The site considered here, on a GGDEF domain-containing protein from Alphaproteobacteria, posed a problem of mixed chemistry. Its strands and helices offered mostly nonpolar groups, while its loops included acidic and hydroxyl side chains. A nanobody would have to displace water from the first kind of surface without leaving the second buried and unpaired. All structures and binding outcomes below were computed, and no measured affinity stood behind them.

Target sequence: MTHVLAHMEGLTTPSLIVLHLVNADDIRRRLGRNALDGVLIHVSSVIDTILEPTDVAGSLGGNDFGLIQLVSDLTLAQNKAKDLVQAIAAAPFQWQGKITPLETMAGVATLATTETPEAALIAADKDLISGPGFISGEDETP

Starting nanobody: EVQLVESGGGVVQPGGSLRLSCVASRITGSLFLMAWYRQTPGNQRDWLATINPIFPPKYADSVKGRFTVSRDNAKNTVYLQMNSLRPEDTALYYCRDLVNDYWGQGTLVTVSS

A model of the two together, with the target as the first chain:
């Protein structure tokens, strides 16, 4: 009870989620840059469907996306990250009649009182890389 | 400790404009994640806008297109530019440091003829 009451009394720390599109290079290689641009727009729209009103999200460049949650603790951030990955995988994207599977991974970090935006991004990226299913890239062009 | 001081409130006619300021007295001067809220008597504080260093600002639907949040990191200040003010915008306006969960004391905005 005490922990729940403290949590309900506004002991929240805003969190950063970083999403990485794992198969972006494969999509670009197989279907071209315009298809990848369409995928990135599609992923953005899926993210938008599950944002809370006070959340902010956007592209981090490359094939990464970020989400800042204003009313979260680490557990809630991790659950939201799982929901995002699952929602993207479950939202089919078609390019010229061909269904394009989407594979994403996520990492999370809390936005601590002493951290810069850069430090928060680095922490979330480290969490992403150390998570299950991350494949450290030896990308070999076919 | 972070102290937040809002200013710029006052009385303005409908259709008018005001710019609110929120000055943070934190030693580092970092305004990482800041938000504006407003409150009418007997009601909860309503979220209006959030500014962050990574993405464009986000606004509540009720103020989108009329209010603009911005920051000046050199002055440790966040601004709320309010245009096309309506009587229903009459409220006590607060800034909030979302990372440290600090609130200012508020600045009163009254929109009346």

Residues were numbered sequentially along each chain, not by an antibody scheme. The starting nanobody could not be placed reliably on the target.

The first variant, Phe32Pro/Pro53Leu, gave a predicted loss. It removed an aromatic ring from the binder's CDR1 and changed backbone constraints in both CDR1 and CDR2. Neither it nor the start had a dependable binding mode, so contacts could not explain the result.

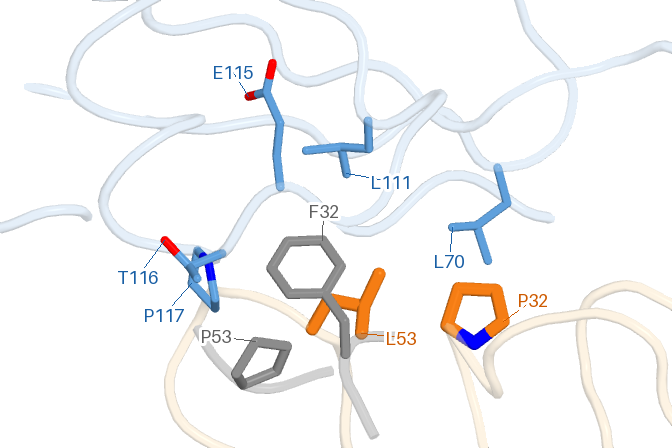
Phe32Pro and Pro53Leu near target Leu70, Leu111 and Pro117, with old side chains in gray, new ones in orange and target residues in blue. Only one of the repeated predictions is pictured each time, with dashes for its possible hydrogen bonds; the text follows the consensus of the predictions, so the two can differ.

Phe55Asp/Asp101Ser also reduced predicted binding relative to the start. A CDR2 ring became a carboxylate, and CDR3 gave up a negative charge. Placement remained uncertain, and the two effects could not be separated.

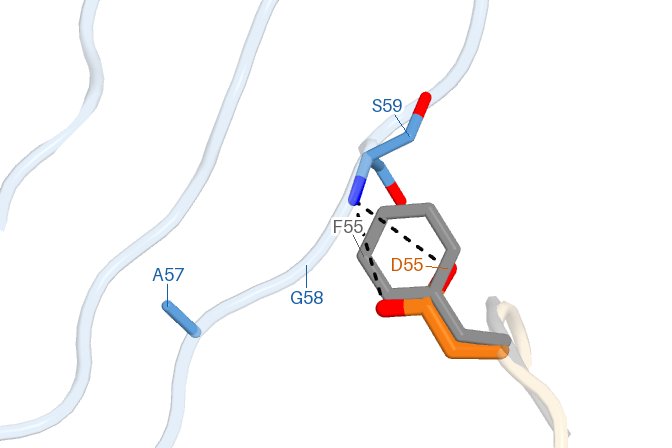
Phe55Asp near target Ala57, Gly58 and Ser59, with the old binder laid onto the new pose.

Ile54Leu, in CDR2, produced a large predicted gain. The nanobody now took up a defined position, with its Leu54 against target Leu16 and Leu121. Isoleucine and leucine are isomers, so shape was the likely cause: moving the branch one carbon away from the backbone may have let the side chain fit between strand and helix. This became the best design so far.

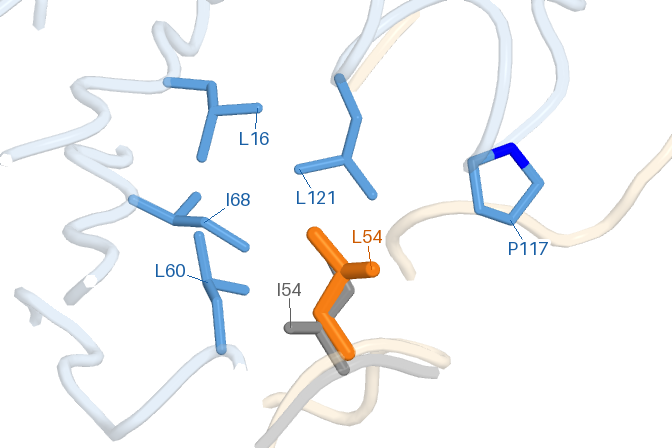
Ile54Leu among target Leu16, Leu60, Ile68, Pro117 and Leu121.

Adding Ser30Asp/Asn100Arg improved predicted binding again, and both mutations were carried forward. Neither the CDR1 nor the CDR3 position touched the target consistently, before or after. Longer-range attraction between binder Arg100 and target Glu115 was conceivable, but the contacts gave no explanation, and neither mutation was tried alone.

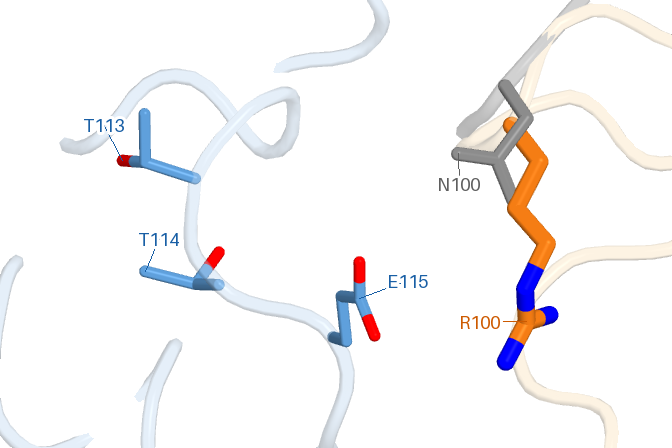
Asn100Arg near target Thr113, Thr114 and Glu115.

The Asn52Tyr/Phe55Trp variant was expected to be a much weaker binder. In the best design so far, binder Asn52 rested on target Ile68, while binder Phe55 lay across the target strands at Val56, Ala57, Gly58, Leu60, Gly66 and Ile68. With both CDR2 residues enlarged, the defined placement disappeared. Crowding by either new ring was a plausible cause.

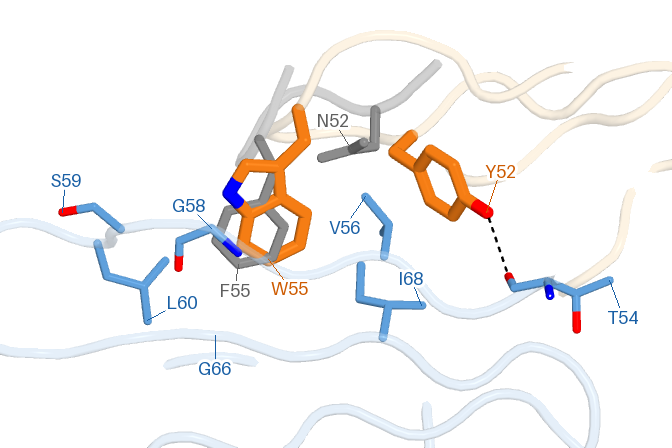
Asn52Tyr and Phe55Trp near target Val56, Gly58, Leu60, Gly66 and Ile68.

Val99Leu, in CDR3, brought a large predicted loss. The longer side chain kept the valine's contact with target Leu111 and also reached Pro14. Elsewhere, however, binder Phe32 came away from target Thr116 and Ala120, and binder Thr50 from target Val56. In this background, the extra reach seemed to come at the cost of how the other loops sat.

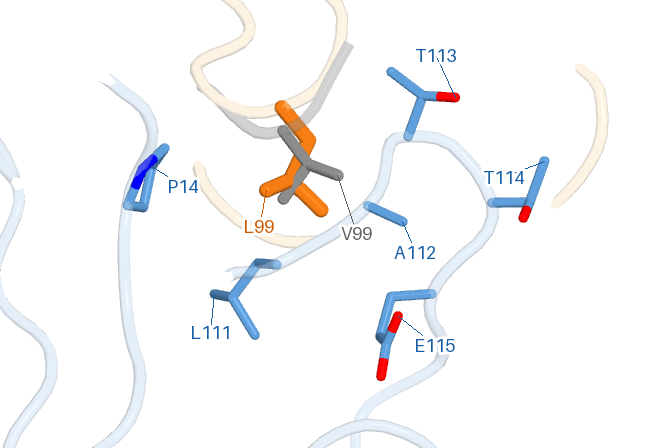
Val99Leu near target Pro14, Leu111 and Glu115.

With Gly29Ser/Val99Leu, predicted binding was again greatly reduced. Binder Gly29, in CDR1, had made no lasting contact, and Val99 had rested against target Leu111. The variant could no longer be positioned with confidence. Since Val99Leu alone had already caused a large loss, there was little basis for blaming the serine.

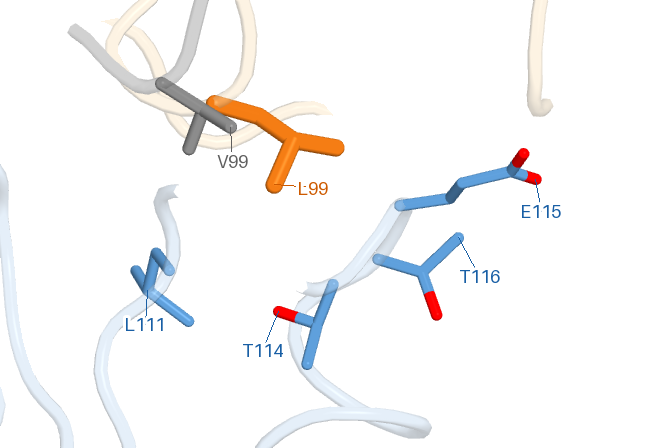
Val99Leu near target Leu111, Thr114, Glu115 and Thr116.

Leu98Glu was expected to make a weaker binder. This CDR3 residue lay against target Leu70 in both forms, but the contact between binder Thr50 and target Val56 was lost. A carboxylate is costly to strip of water, and a leucine neighbor offers it no polar partner, which may have accounted for the decline.

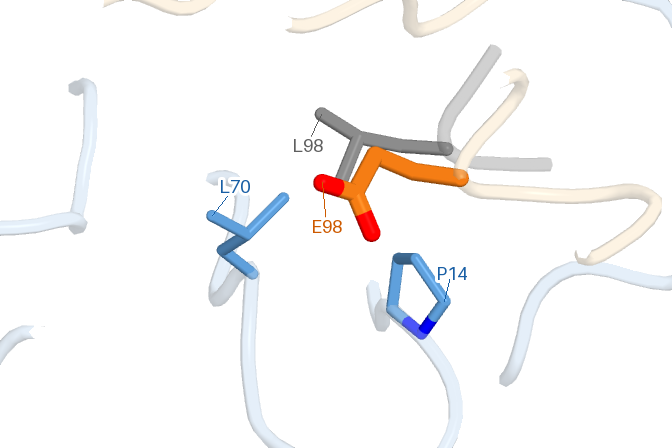
Leu98Glu beside target Pro14 and Leu70.

Pro53Ser/Val99Leu gave a predicted gain and became the best design so far. Binder Ser53 met target Pro117, as the proline had, and binder Leu99 touched target Glu115 as well as Leu111. Binder Phe55 extended its reach to target Leu16 and Leu67, while binder Lys58 lost its packing against target Val56.

Only Pro53Ser distinguished this variant from the earlier Val99Leu variant, so the serine made the difference when Leu99 was present. Releasing the proline's backbone constraint may have let CDR2 settle while CDR3 accommodated the longer side chain. Whether Ser53 would have helped alongside Val99 was not tested.

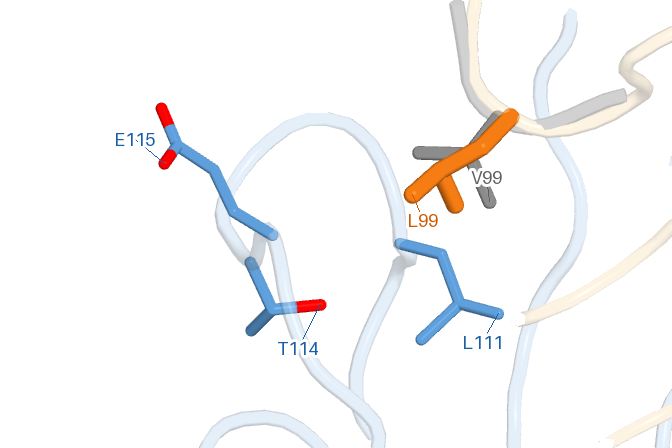
Val99Leu beside target Leu111, Thr114 and Glu115.

For Phe32Ile/Thr50Met, predicted binding was sharply reduced. The binder's Phe32 ring had covered target Leu111, Thr116, Pro117 and Ala120, and its Thr50, in CDR2, had met target Val56. No reliable complex remained after the mutations. Isoleucine may have covered too little of the first patch, or methionine may have been too long for the second.

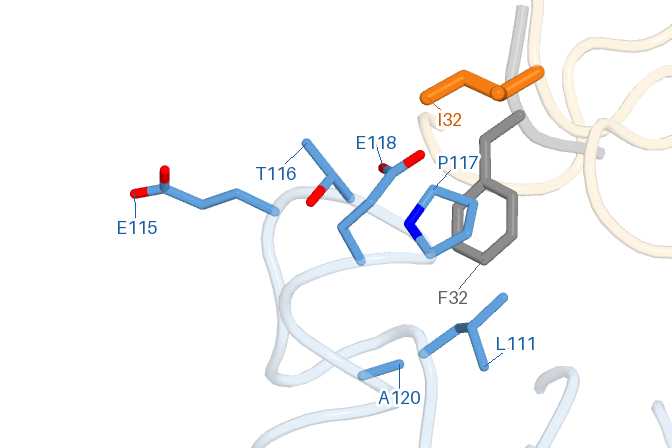
Phe32Ile near target Leu111, Thr116, Pro117 and Ala120.

Gly29Ser/Leu98Glu led to a predicted loss. Binder position 29 still had no persistent partner, and Glu98 took over the leucine's contact with target Leu70. Binder Asn52 and Lys58 gained packing against target Ile68 and Val56, respectively, but this did not compensate. The result agreed with that of Leu98Glu alone and again suggested a penalty for charge there.

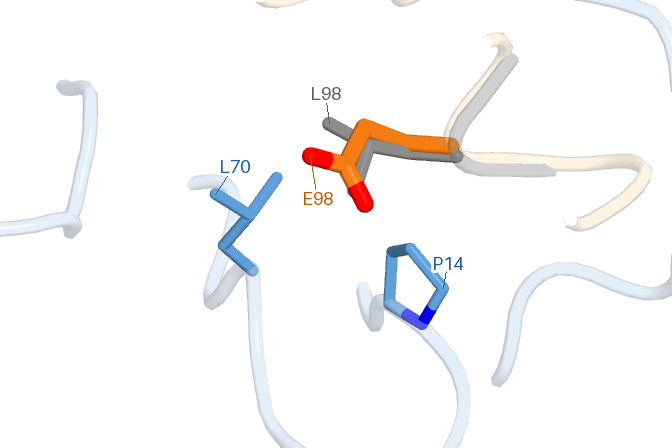
Leu98Glu with target Pro14 and Leu70.

Phe32Met/Asn52Leu was expected to be a far weaker binder than the best design so far. Binder Phe32 had spanned the target patch around Pro117, whereas Asn52 had only grazed target Val56 and Ile68. The variant had no well-defined position. Both replacements were nonpolar, which suggested that hydrophobicity alone was not enough, although the loss could not be assigned to either one.

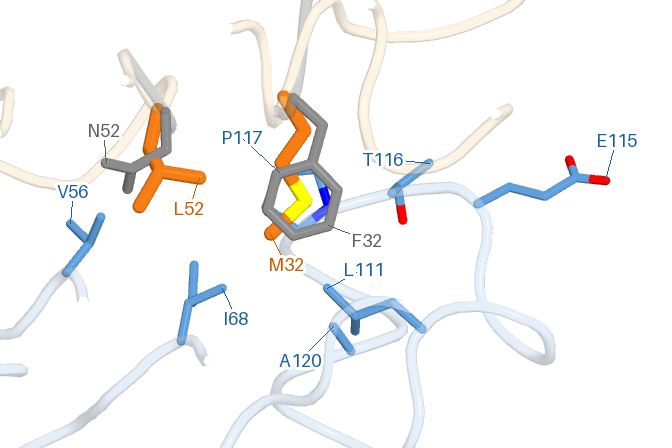
Phe32Met and Asn52Leu near target Val56, Ile68, Leu111 and Pro117, with the variant laid onto the earlier design's pose.

A large predicted loss followed Phe32Ile/Phe55Tyr. The mutations altered both binder phenylalanines, one facing target Leu111 and Pro117 and the other lying over the strands, and confidence in the placement was lost. Removing the first ring could have been responsible, as could forcing a tyrosine hydroxyl into largely nonpolar surroundings.

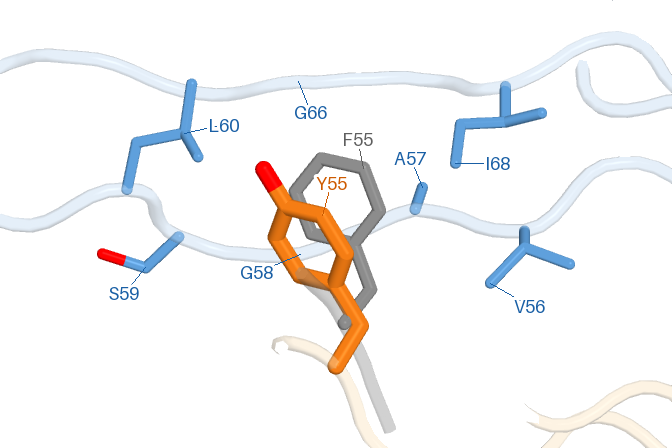
Phe55Tyr near target Val56, Gly58, Leu60 and Ile68, with the variant laid onto the earlier design's pose.

Phe55Val on its own greatly reduced predicted binding. The binder's ring had contacted target Leu16, Val56, Ala57, Gly58, Leu60, Gly66, Leu67 and Ile68, and with valine there was no dependable complex. This single mutation isolated the importance of position 55. Glycines leave a strand's backbone exposed, and a flat ring probably filled the space above them in a way that a short, branched side chain could not.

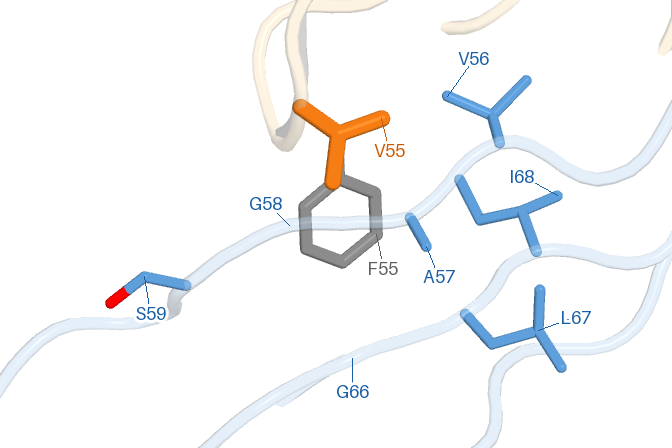
Phe55Val near target Val56, Gly58, Gly66 and Ile68, with the variant laid onto the earlier design's pose.

Leu98Arg resulted in a predicted loss. The arginine kept the contact with target Leu70, hydrogen-bonded to its backbone and reached target Glu9 and Pro14. Binder Tyr37 gained packing and a hydrogen bond with target Glu9, and binder Asn52 closed onto target Ile68. These additions did not explain the decline. Possibly the cost of desolvating and ordering a long, charged side chain outweighed them, consistent with the losses seen with glutamate.

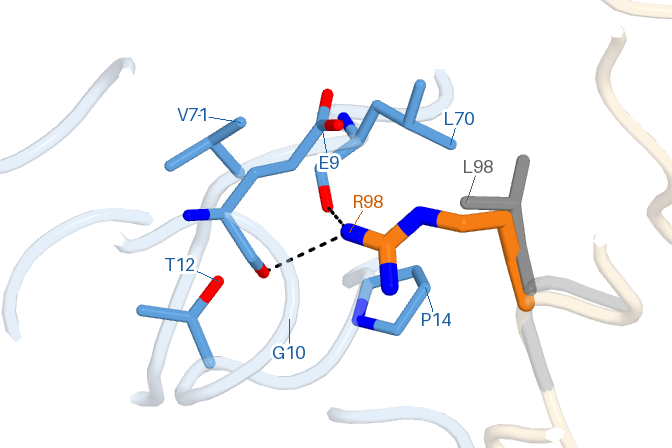
Leu98Arg near target Glu9, Pro14 and Leu70.

Gly29Ser/Asn52Thr left predicted binding essentially unchanged, and the mutations were not kept. Binder position 29 again made no regular contact. Binder Thr52 rested on target Ile68, where asparagine had only brushed Val56 and Ile68, so a small polar replacement appeared to be tolerated.

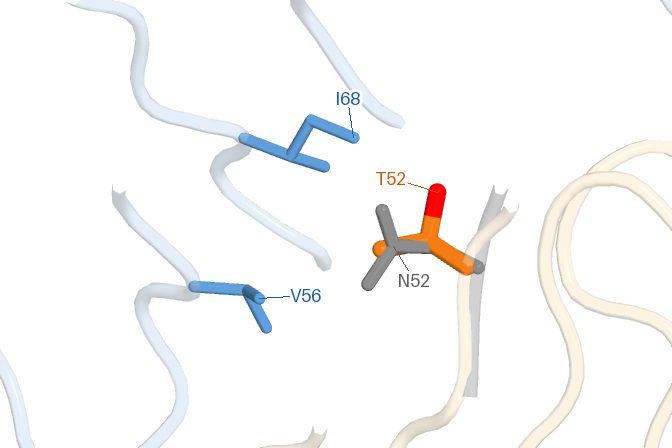
Asn52Thr beside target Val56 and Ile68.

The best design overall was Ser30Asp/Pro53Ser/Ile54Leu/Val99Leu/Asn100Arg. It had a confidently modelled interface and was expected to be a much stronger binder than the start.

Final sequence: EVQLVESGGGVVQPGGSLRLSCVASRITGDLFLMAWYRQTPGNQRDWLATINSLFPPKYADSVKGRFTVSRDNAKNTVYLQMNSLRPEDTALYYCRDLLRDYWGQGTLVTVSS

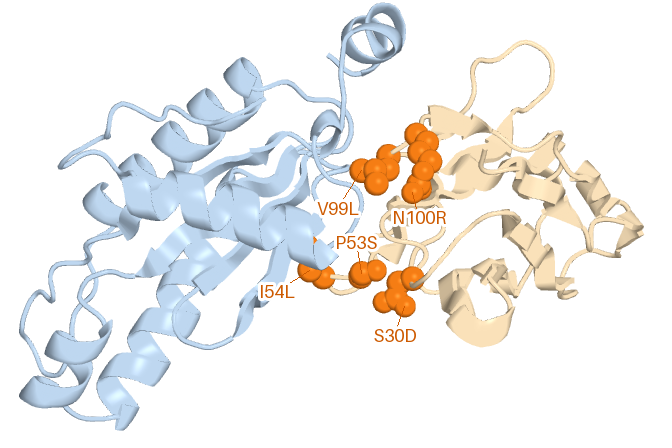
The whole final complex, with the target in pale blue, the binder in pale orange and side chains that differ from the start as orange spheres.

The predictions favored a closely fitted nonpolar surface, centered on binder Phe55 over the target strands and binder Leu54 against target Leu16, Pro117 and Leu121. In CDR1, Phe32 covered target Leu111, Thr116, Pro117 and Ala120, while Leu33, never varied, met target Pro14, Ile68 and Leu70. In CDR3, uncharged Leu98 was preferred beside target Leu70, and Leu99 was favored at target Leu111 only with Ser53 in CDR2. Binder Trp47 against target Pro53 and Thr54, binder Thr50 against target Val56, and hydrogen bonds from binder Lys58 to the backbone of target Pro53 and Asp55 completed the interface. Binder Asp30 and Arg100 were favored as a pair without lasting contacts.

The predictions argued against shrinking Phe55, returning to isoleucine at 54, or placing either charge at 98. Every variant that replaced Phe32, put another residue at 55, or put tyrosine or leucine at 52 also lost predicted binding, though those mutations came in pairs. Overall, the computed outcomes favored nonpolar side chains whose shapes let all the loops sit together, and extra contacts alone did not ensure a gain.